# Interface variants of a nanobody against a PTS subunit IIA

The target was the PTS lactose/cellobiose transporter subunit IIA from Erysipelotrichaceae.

Target sequence: MDLESSCMEMILHSGNARGYASEGVELLKQKNFEQAKQSIQKAQDEILISKRKHAELLRDLSSKSCNEINLLLIHAEDHVSSSDLALNFAVELFDIYEILGHRKEY

Starting nanobody, numbered sequentially: QWQLVESGGGLVQAGGSLRLSCTASGFTISDAEFGWYRQTAGNEREWVAFILPNGIAFYADSVKGRFTISRDNAKNTVYLQMNSLKPEDTAVYYCAADKETEGRVSWGQGTPVTVSS

Here is the predicted structure of the unmutated complex.
């Protein structure tokens, strides 16, 4: 709808993704691998929503002048970037835990 | 454990005012971002207002000039002052907190607001 509401959707879904990623990592520490996988999947679903909104916003801005860049947009992009990175690390931690679990079976 | 409790909702005549409160427990709000959202039955939650830790605030177009978000870190509370209320403002209002550096998002249970014509 408006620029600020679109930015807030990015912030909200990015925050959800970071929350699910953190929860997933905590569940990995507890060796609750099935629930950790579910939390990481929820994080992936949330970051995808945020990235789609981001792409839509960039398309809208490219068809207009760049006069609509503002503090909230910069903040929302920081949220998307930081949450995506946190999720990538959570996925890598999950993979490491799986590798270690296979070694224990030896 | 993080908890947010909204209060201050109720029934008010159009043109009236209400102040909503969102009080946090289990964490300090000094470095948290806060948003107010509202929801009517059968619809998605709609963003209303957002405040950064330093007090910079943002508003949806539908409430600009009528609503004011503020924070009182000493009371661990965020407020939404709602003036010139319209029947369209009728909704359940939720606050949400995000400590960006800790990856935590918390939601309150909601406080209903009814604006009669």
């Amino acid at each position: 709808m408006d620029l600020e509401s679109s930015c807030m959707e990015m912030i909200l879904h990015s925050g959800n993704a970071r929350g699910y990623a953190s929860e997933g990592v905590e569940l990995l520490k507890q060796k609750n691998f099935e629930q950790a996988k579910q939390s990481i999947q929820k994080a992936q679903d949330e970051i995808l929503i945020s990235k789609r909104k981001h792409a839509e916003l960039l398309r809208d801005l490219s068809s207009k002048s760049c006069n609509e860049i503002n503090l909230l947009l910069i903040h929302a992009e920081d949220h998307v970037s930081s949450s995506d990175l946190a999720l990538n690390f959570a996925v890598e931690l999950f993979d490491i835990y799986e590798i270690l679990g296979h070694r224990k079976e030896y | 454990q993080w908890q947010l409790v909204e209060s201050g909702g109720g029934l008010v005549q159009a043109g009236g005012s209400l102040r909503l409160s969102c009080t946090a427990s289990g964490f300090t709000i000094s470095d948290a971002e806060f948003g107010w959202y509202r929801q009517t039955a059968g619809n998605e939650r709609e963003w209303v207002a957002f405040i950064l830790p330093n007090g910079i605030a943002f508003y949806a177009d539908s409430v600009k000039g009528r609503f004011t978000i503020s924070r009182d870190n000493a009371k661990n509370t965020v407020y939404l002052q709602m003036n010139s209320l319209k029947p369209e403002d009728t909704a359940v209002y939720y606050c949400a907190a995000d400590k960006e550096t800790e990856g935590r998002v918390s939601w309150g249970q909601g406080t209903p607001v009814t604006v009669s014509s």

All structures and effects on binding were computed, and none was measured experimentally.

## CDR3 and the CDR2 hydrophobic patch

Variant 1 combined E100G, G103D and R104P in CDR3, and its predicted affinity was higher than that of the starting nanobody. R104 had made no lasting contact, whereas P104 rested against target G19 and Y20. Binder V105 also gained contacts with target L12 and N16, including a backbone hydrogen bond to N16. These gains may have outweighed the loss of the E100 contact with target H79 and the G103 backbone hydrogen bond with target G19. This variant became the parent.

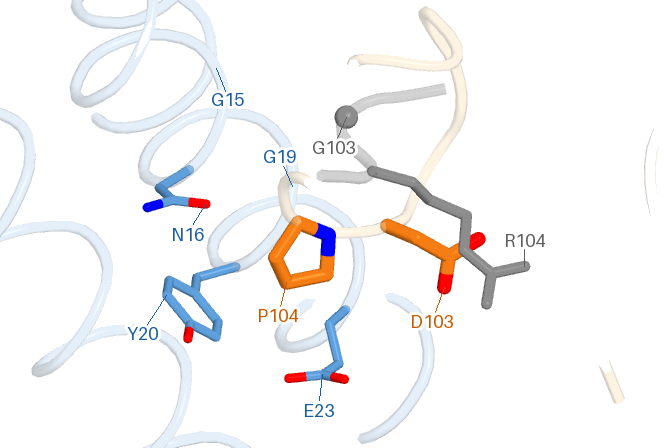
R104P and G103D near target G19 and Y20, with the old binder overlaid on the new pose (old side chains gray, new ones orange, target residues blue). The close-ups each come from a single predicted structure, whose polar contacts are dashed; the discussion ignores those that don't recur across predictions.

Variant 2, with F50I and I56V in CDR2, ranked far worse than the parent. The F50 ring had spanned target M8, I11, L72 and H75, but isoleucine reached only M8, and V56 lost the contact with target L71. The smaller side chains probably left this largely hydrophobic surface underfilled, and neither was kept.

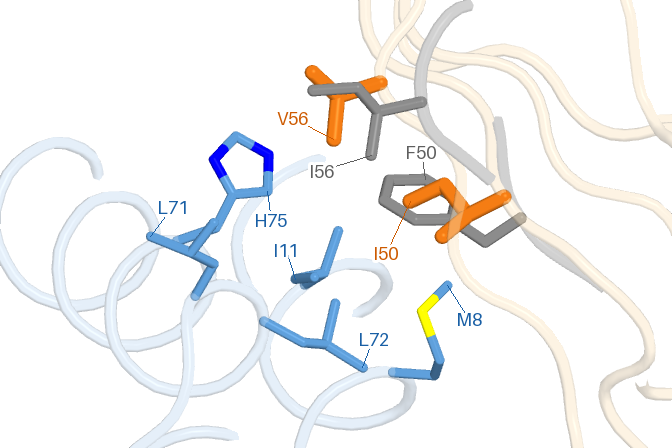
F50I and I56V with target M8, I11, L71, L72 and H75.

Variant 3 carried N54S and the reversion D103G, and predicted affinity increased. Position 54 had no persistent contact before or after, and position 103 still only grazed target G19, so their own contacts did not explain the gain. Binder P104 additionally reached target N16, perhaps because glycine let the loop settle differently. This variant became the new parent.

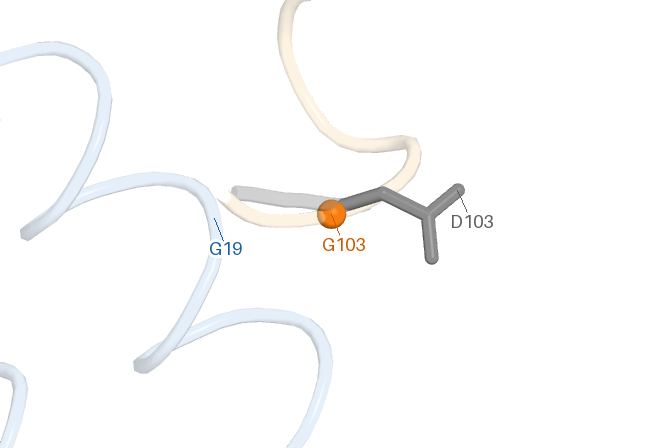
D103G beside target G19.

With D98K, T101S and G103T, variant 4 was predicted to bind much more weakly. Binder D98 had formed a salt bridge with target R18, while lysine lay against target G15 instead. S101 added a backbone hydrogen bond to target S22, T103 made only glancing contact, and binder P104 reached target E23. The charge reversal plausibly cost more than these additions returned, and the parent was retained.

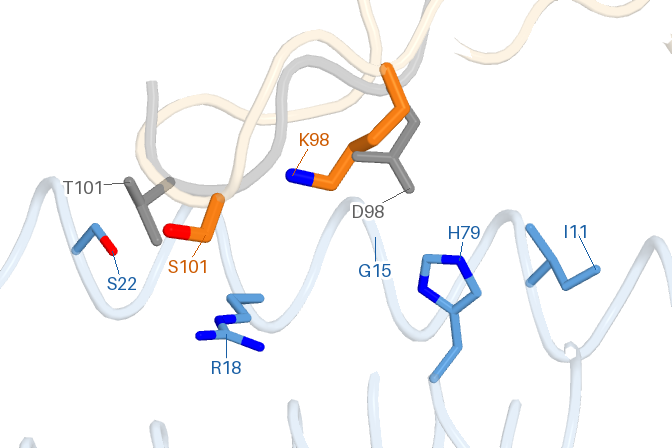
D98K and T101S with target G15, R18 and S22.

Variant 5 paired F58I with V105D and ranked far worse, leaving the parent unchanged. It could not be placed reliably on the target. In the parent, F58 had covered target L71 and L72, and V105 had met target L12, G15 and N16. Losing the ring or burying a carboxylate could each have been costly.

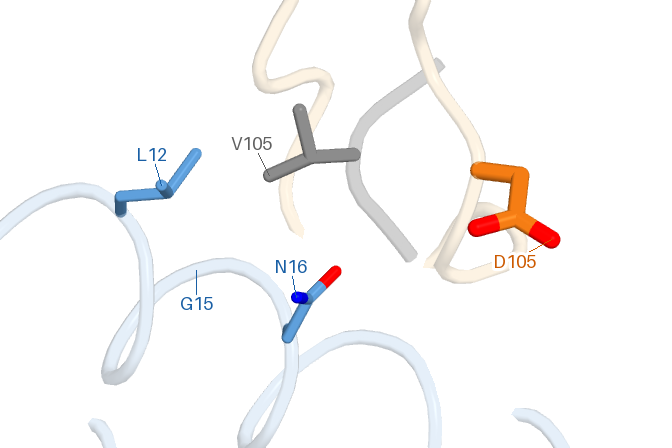
V105D overlaid on the parent's pose, near target L12, G15 and N16.

## The target histidines and flanking contacts

Predicted binding was much weaker for variant 6, E33M with G103A, which was set aside. Its binding position was too uncertain to assign contacts. Binder E33, in CDR1, had hydrogen-bonded to target H75 and H79, a role methionine is poorly equipped to fill, although a contribution from G103A could not be excluded.

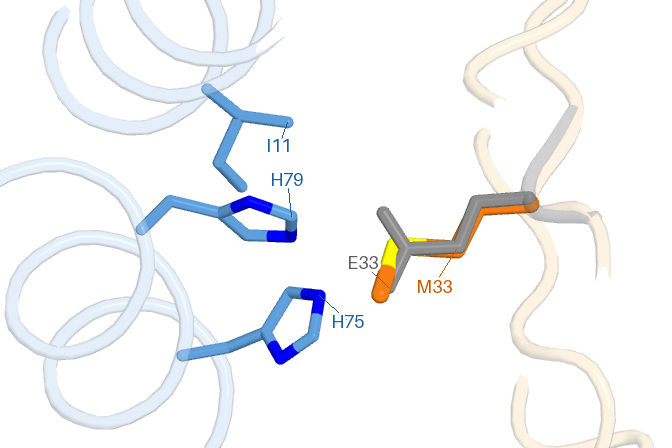
E33M overlaid on the parent's pose, near target H75 and H79.

Variant 7 introduced L52K, Y59D and P104S, and predicted affinity decreased sharply. K52 still contacted target H75, and position 59 remained at the fringe of target E4. Serine kept proline's contact with target N16 but lost G19 and Y20, while binder I56 lost target L71. Poorer packing in both loops was a likely cause, and the parent stood.

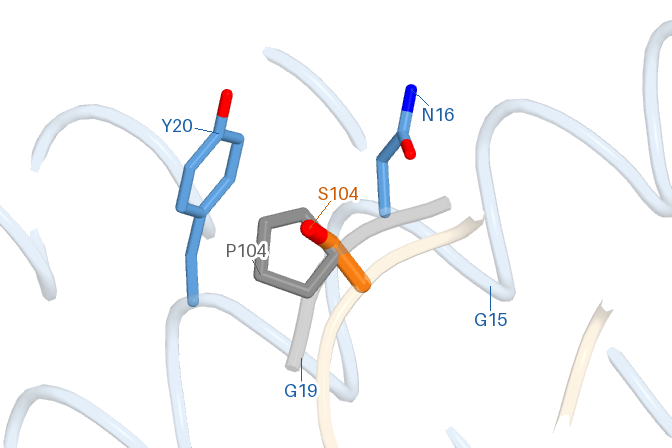
P104S with target N16, G19 and Y20.

Variant 8, comprising E33H, D98N and V105Y, ranked far worse and was dropped. No dependable model of its complex emerged. The mutations removed the carboxylates that had engaged target H75, H79 and R18, and put a bulky ring where valine had fitted against the target helix at G15. Any of these could have disrupted the interface.

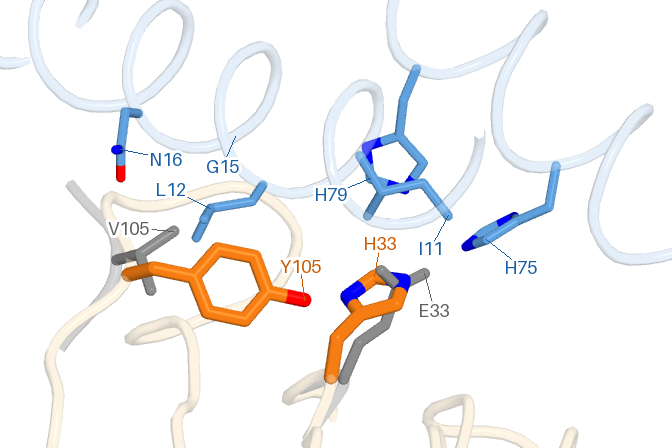
V105Y and E33H with target L12, G15, N16, H75 and H79.

E33D and F58K gave variant 9 a much lower predicted affinity, and neither was carried forward. The shorter aspartate kept the hydrogen bond to target H75 but not to H79, suggesting that reach mattered as well as charge. K58 contacted target L72 but no longer L71, which binder L52 now touched.

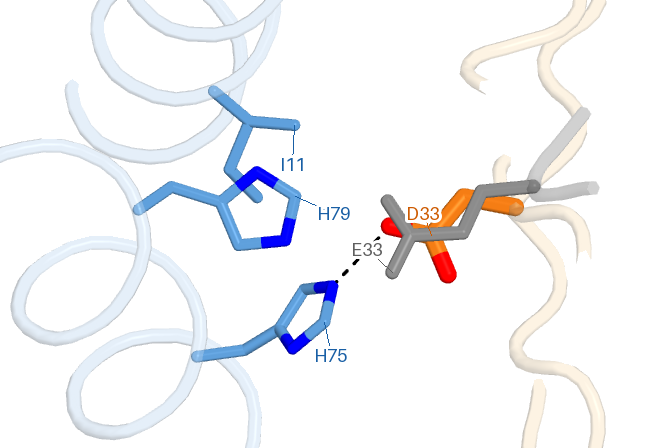
E33D with target H75 and H79.

Variant 10, bearing F58M and G103D, was predicted to bind far more weakly and did not replace the parent. Methionine still met target L71 and L72, though perhaps less snugly than a flat ring. D103 lay near target E23, where like charges could repel. Binder T101 lost target R18, while binder G100 gained a backbone hydrogen bond to it and P104 reached E23. Since variant 1 had improved while acquiring D103, the aspartate's cost may have been masked there or depended on context.

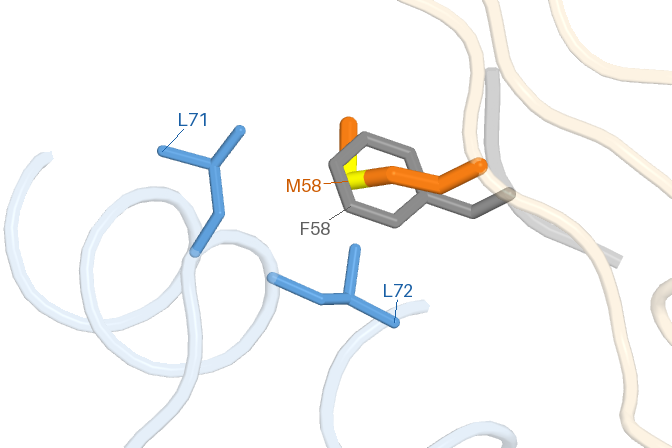
F58M against target L71 and L72.

In variant 11, E33N and G100R made predicted binding much weaker, and both were discarded. Asparagine, shorter and neutral, only skimmed target H75 and H79, and the missing hydrogen bonds offered the simplest explanation. R100, like glycine, hardly engaged target R18 or G19, and binder T101 lost its contact with R18.

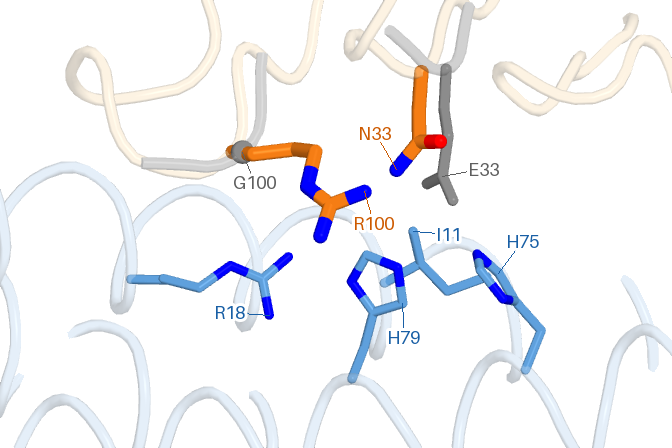
E33N and G100R with target R18, H75 and H79.

## The CDR3 tip and the central interface

Variant 12 contained Y59Q, D98T and P104I and ranked far worse, so the parent was kept. Q59 remained peripheral, but T98 lost the salt bridge to target R18. I104 shifted toward target L12 and G15, forming a backbone hydrogen bond with G15 while leaving G19 and Y20. Binder V105 lost its hydrogen bond to target N16, and target R18 exchanged its T101 contact for a backbone hydrogen bond with G100. The rearranged loop apparently did not make up for what it gave away.

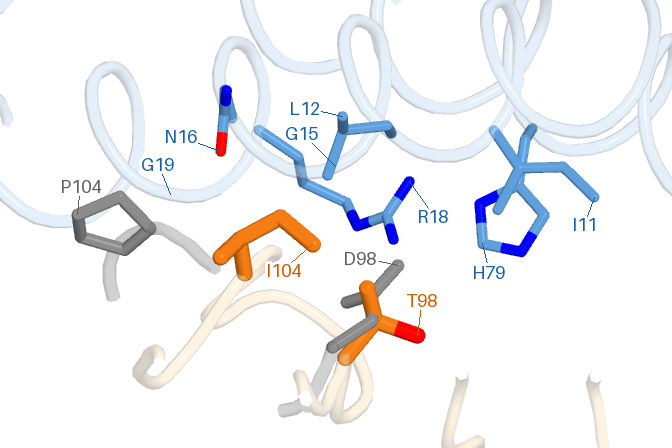
P104I and D98T with target L12, G15, N16, R18 and G19.

For variant 13, with F50E, F58V and P104H, predicted affinity was far lower, and no mutation was adopted. Its placement on the target was unresolved. Both aromatic rings over the target patch around M8, L71 and L72 were gone, one replaced by a charge, which probably undermined hydrophobic packing. The effect of losing proline could not be separated.

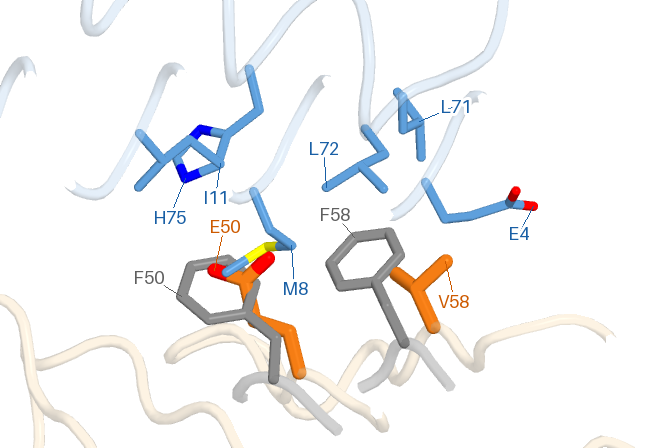
F50E and F58V with target M8, I11, L71, L72 and H75.

Variant 14, L52Q with G103H, ranked worse, though less severely, and was not kept. Polar glutamine only brushed target H75, against which leucine had rested, and binder I56 lost target L71. H103 added only marginal contact with target G15, so looser CDR2 packing may have accounted for the decline.

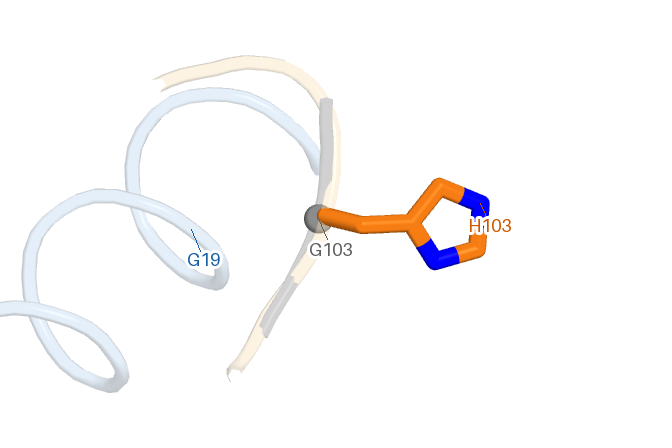
G103H beside target G19.

Predicted affinity decreased greatly in variant 15, which combined D98K, G103L and P104L, and the parent again stood. No trustworthy bound arrangement was obtained. Lysine could not reproduce the salt bridge with target R18, and replacing glycine and proline with leucines may have reshaped the loop.

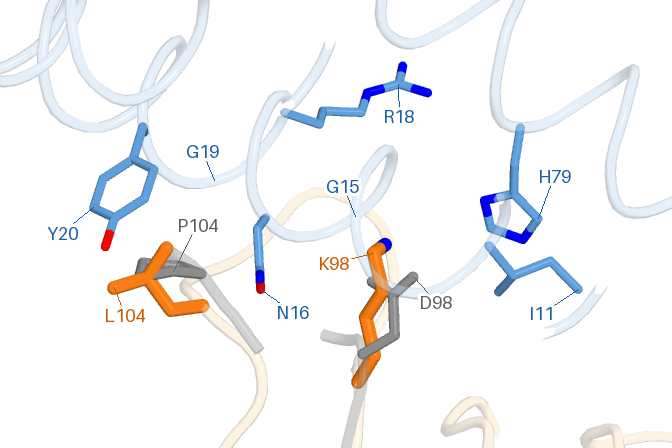
P104L and D98K with target N16, R18, G19 and Y20.

Variant 16 carried E33Y and G103V and was predicted to bind much more weakly, so it was also set aside. Its contacts could not be assigned with confidence. Tyrosine may have been too bulky to bridge target H75 and H79 as glutamate had, and branched valine may have constrained CDR3.

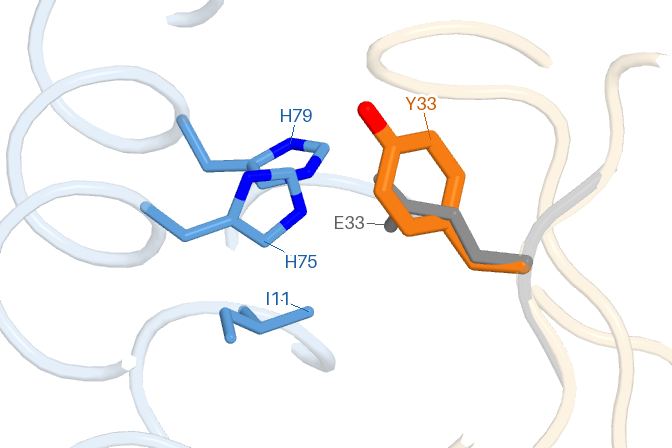
E33Y overlaid on the parent's pose, near target H75 and H79.

## The complete interface

The best design overall was variant 3, which differed from the start by N54S, E100G and R104P. It ranked far better than the starting nanobody, and its interface was predicted with moderate confidence.

Final sequence: QWQLVESGGGLVQAGGSLRLSCTASGFTISDAEFGWYRQTAGNEREWVAFILPSGIAFYADSVKGRFTISRDNAKNTVYLQMNSLKPEDTAVYYCAADKGTEGPVSWGQGTPVTVSS

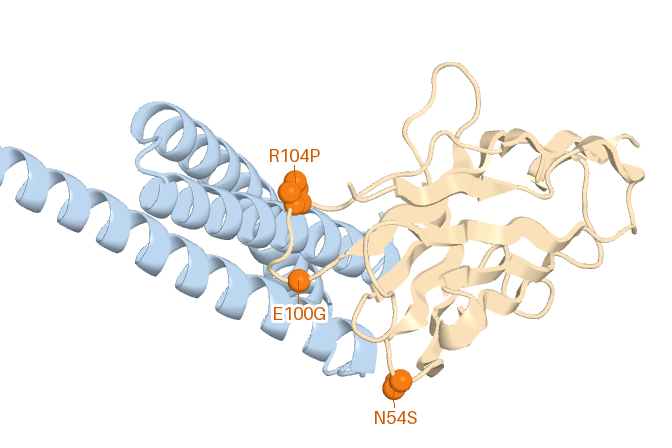
The final complex, with the target pale blue, the binder pale orange and side chains that differ from the start shown as orange spheres.

The predictions favored a binder with aromatic F50 and F58, supported by nonpolar L52 and I56, over target M8, I11, L71, L72 and H75. They also favored two acidic anchors: E33, long enough to reach target H75 and H79, and D98, paired with target R18. In CDR3, the preferred combination was glycine at 103, proline at 104 and compact, nonpolar valine at 105, along the target helix from L12 to Y20. Framework W47, K64 and W107 also contacted the target but were never varied.

Because every variant combined mutations, these individual preferences remained inferences. The predictions argued against shrinking the CDR2 hydrophobic residues or making them polar, shortening or neutralizing E33, removing the negative charge at 98, and adding bulk or charge at binder positions 103 to 105.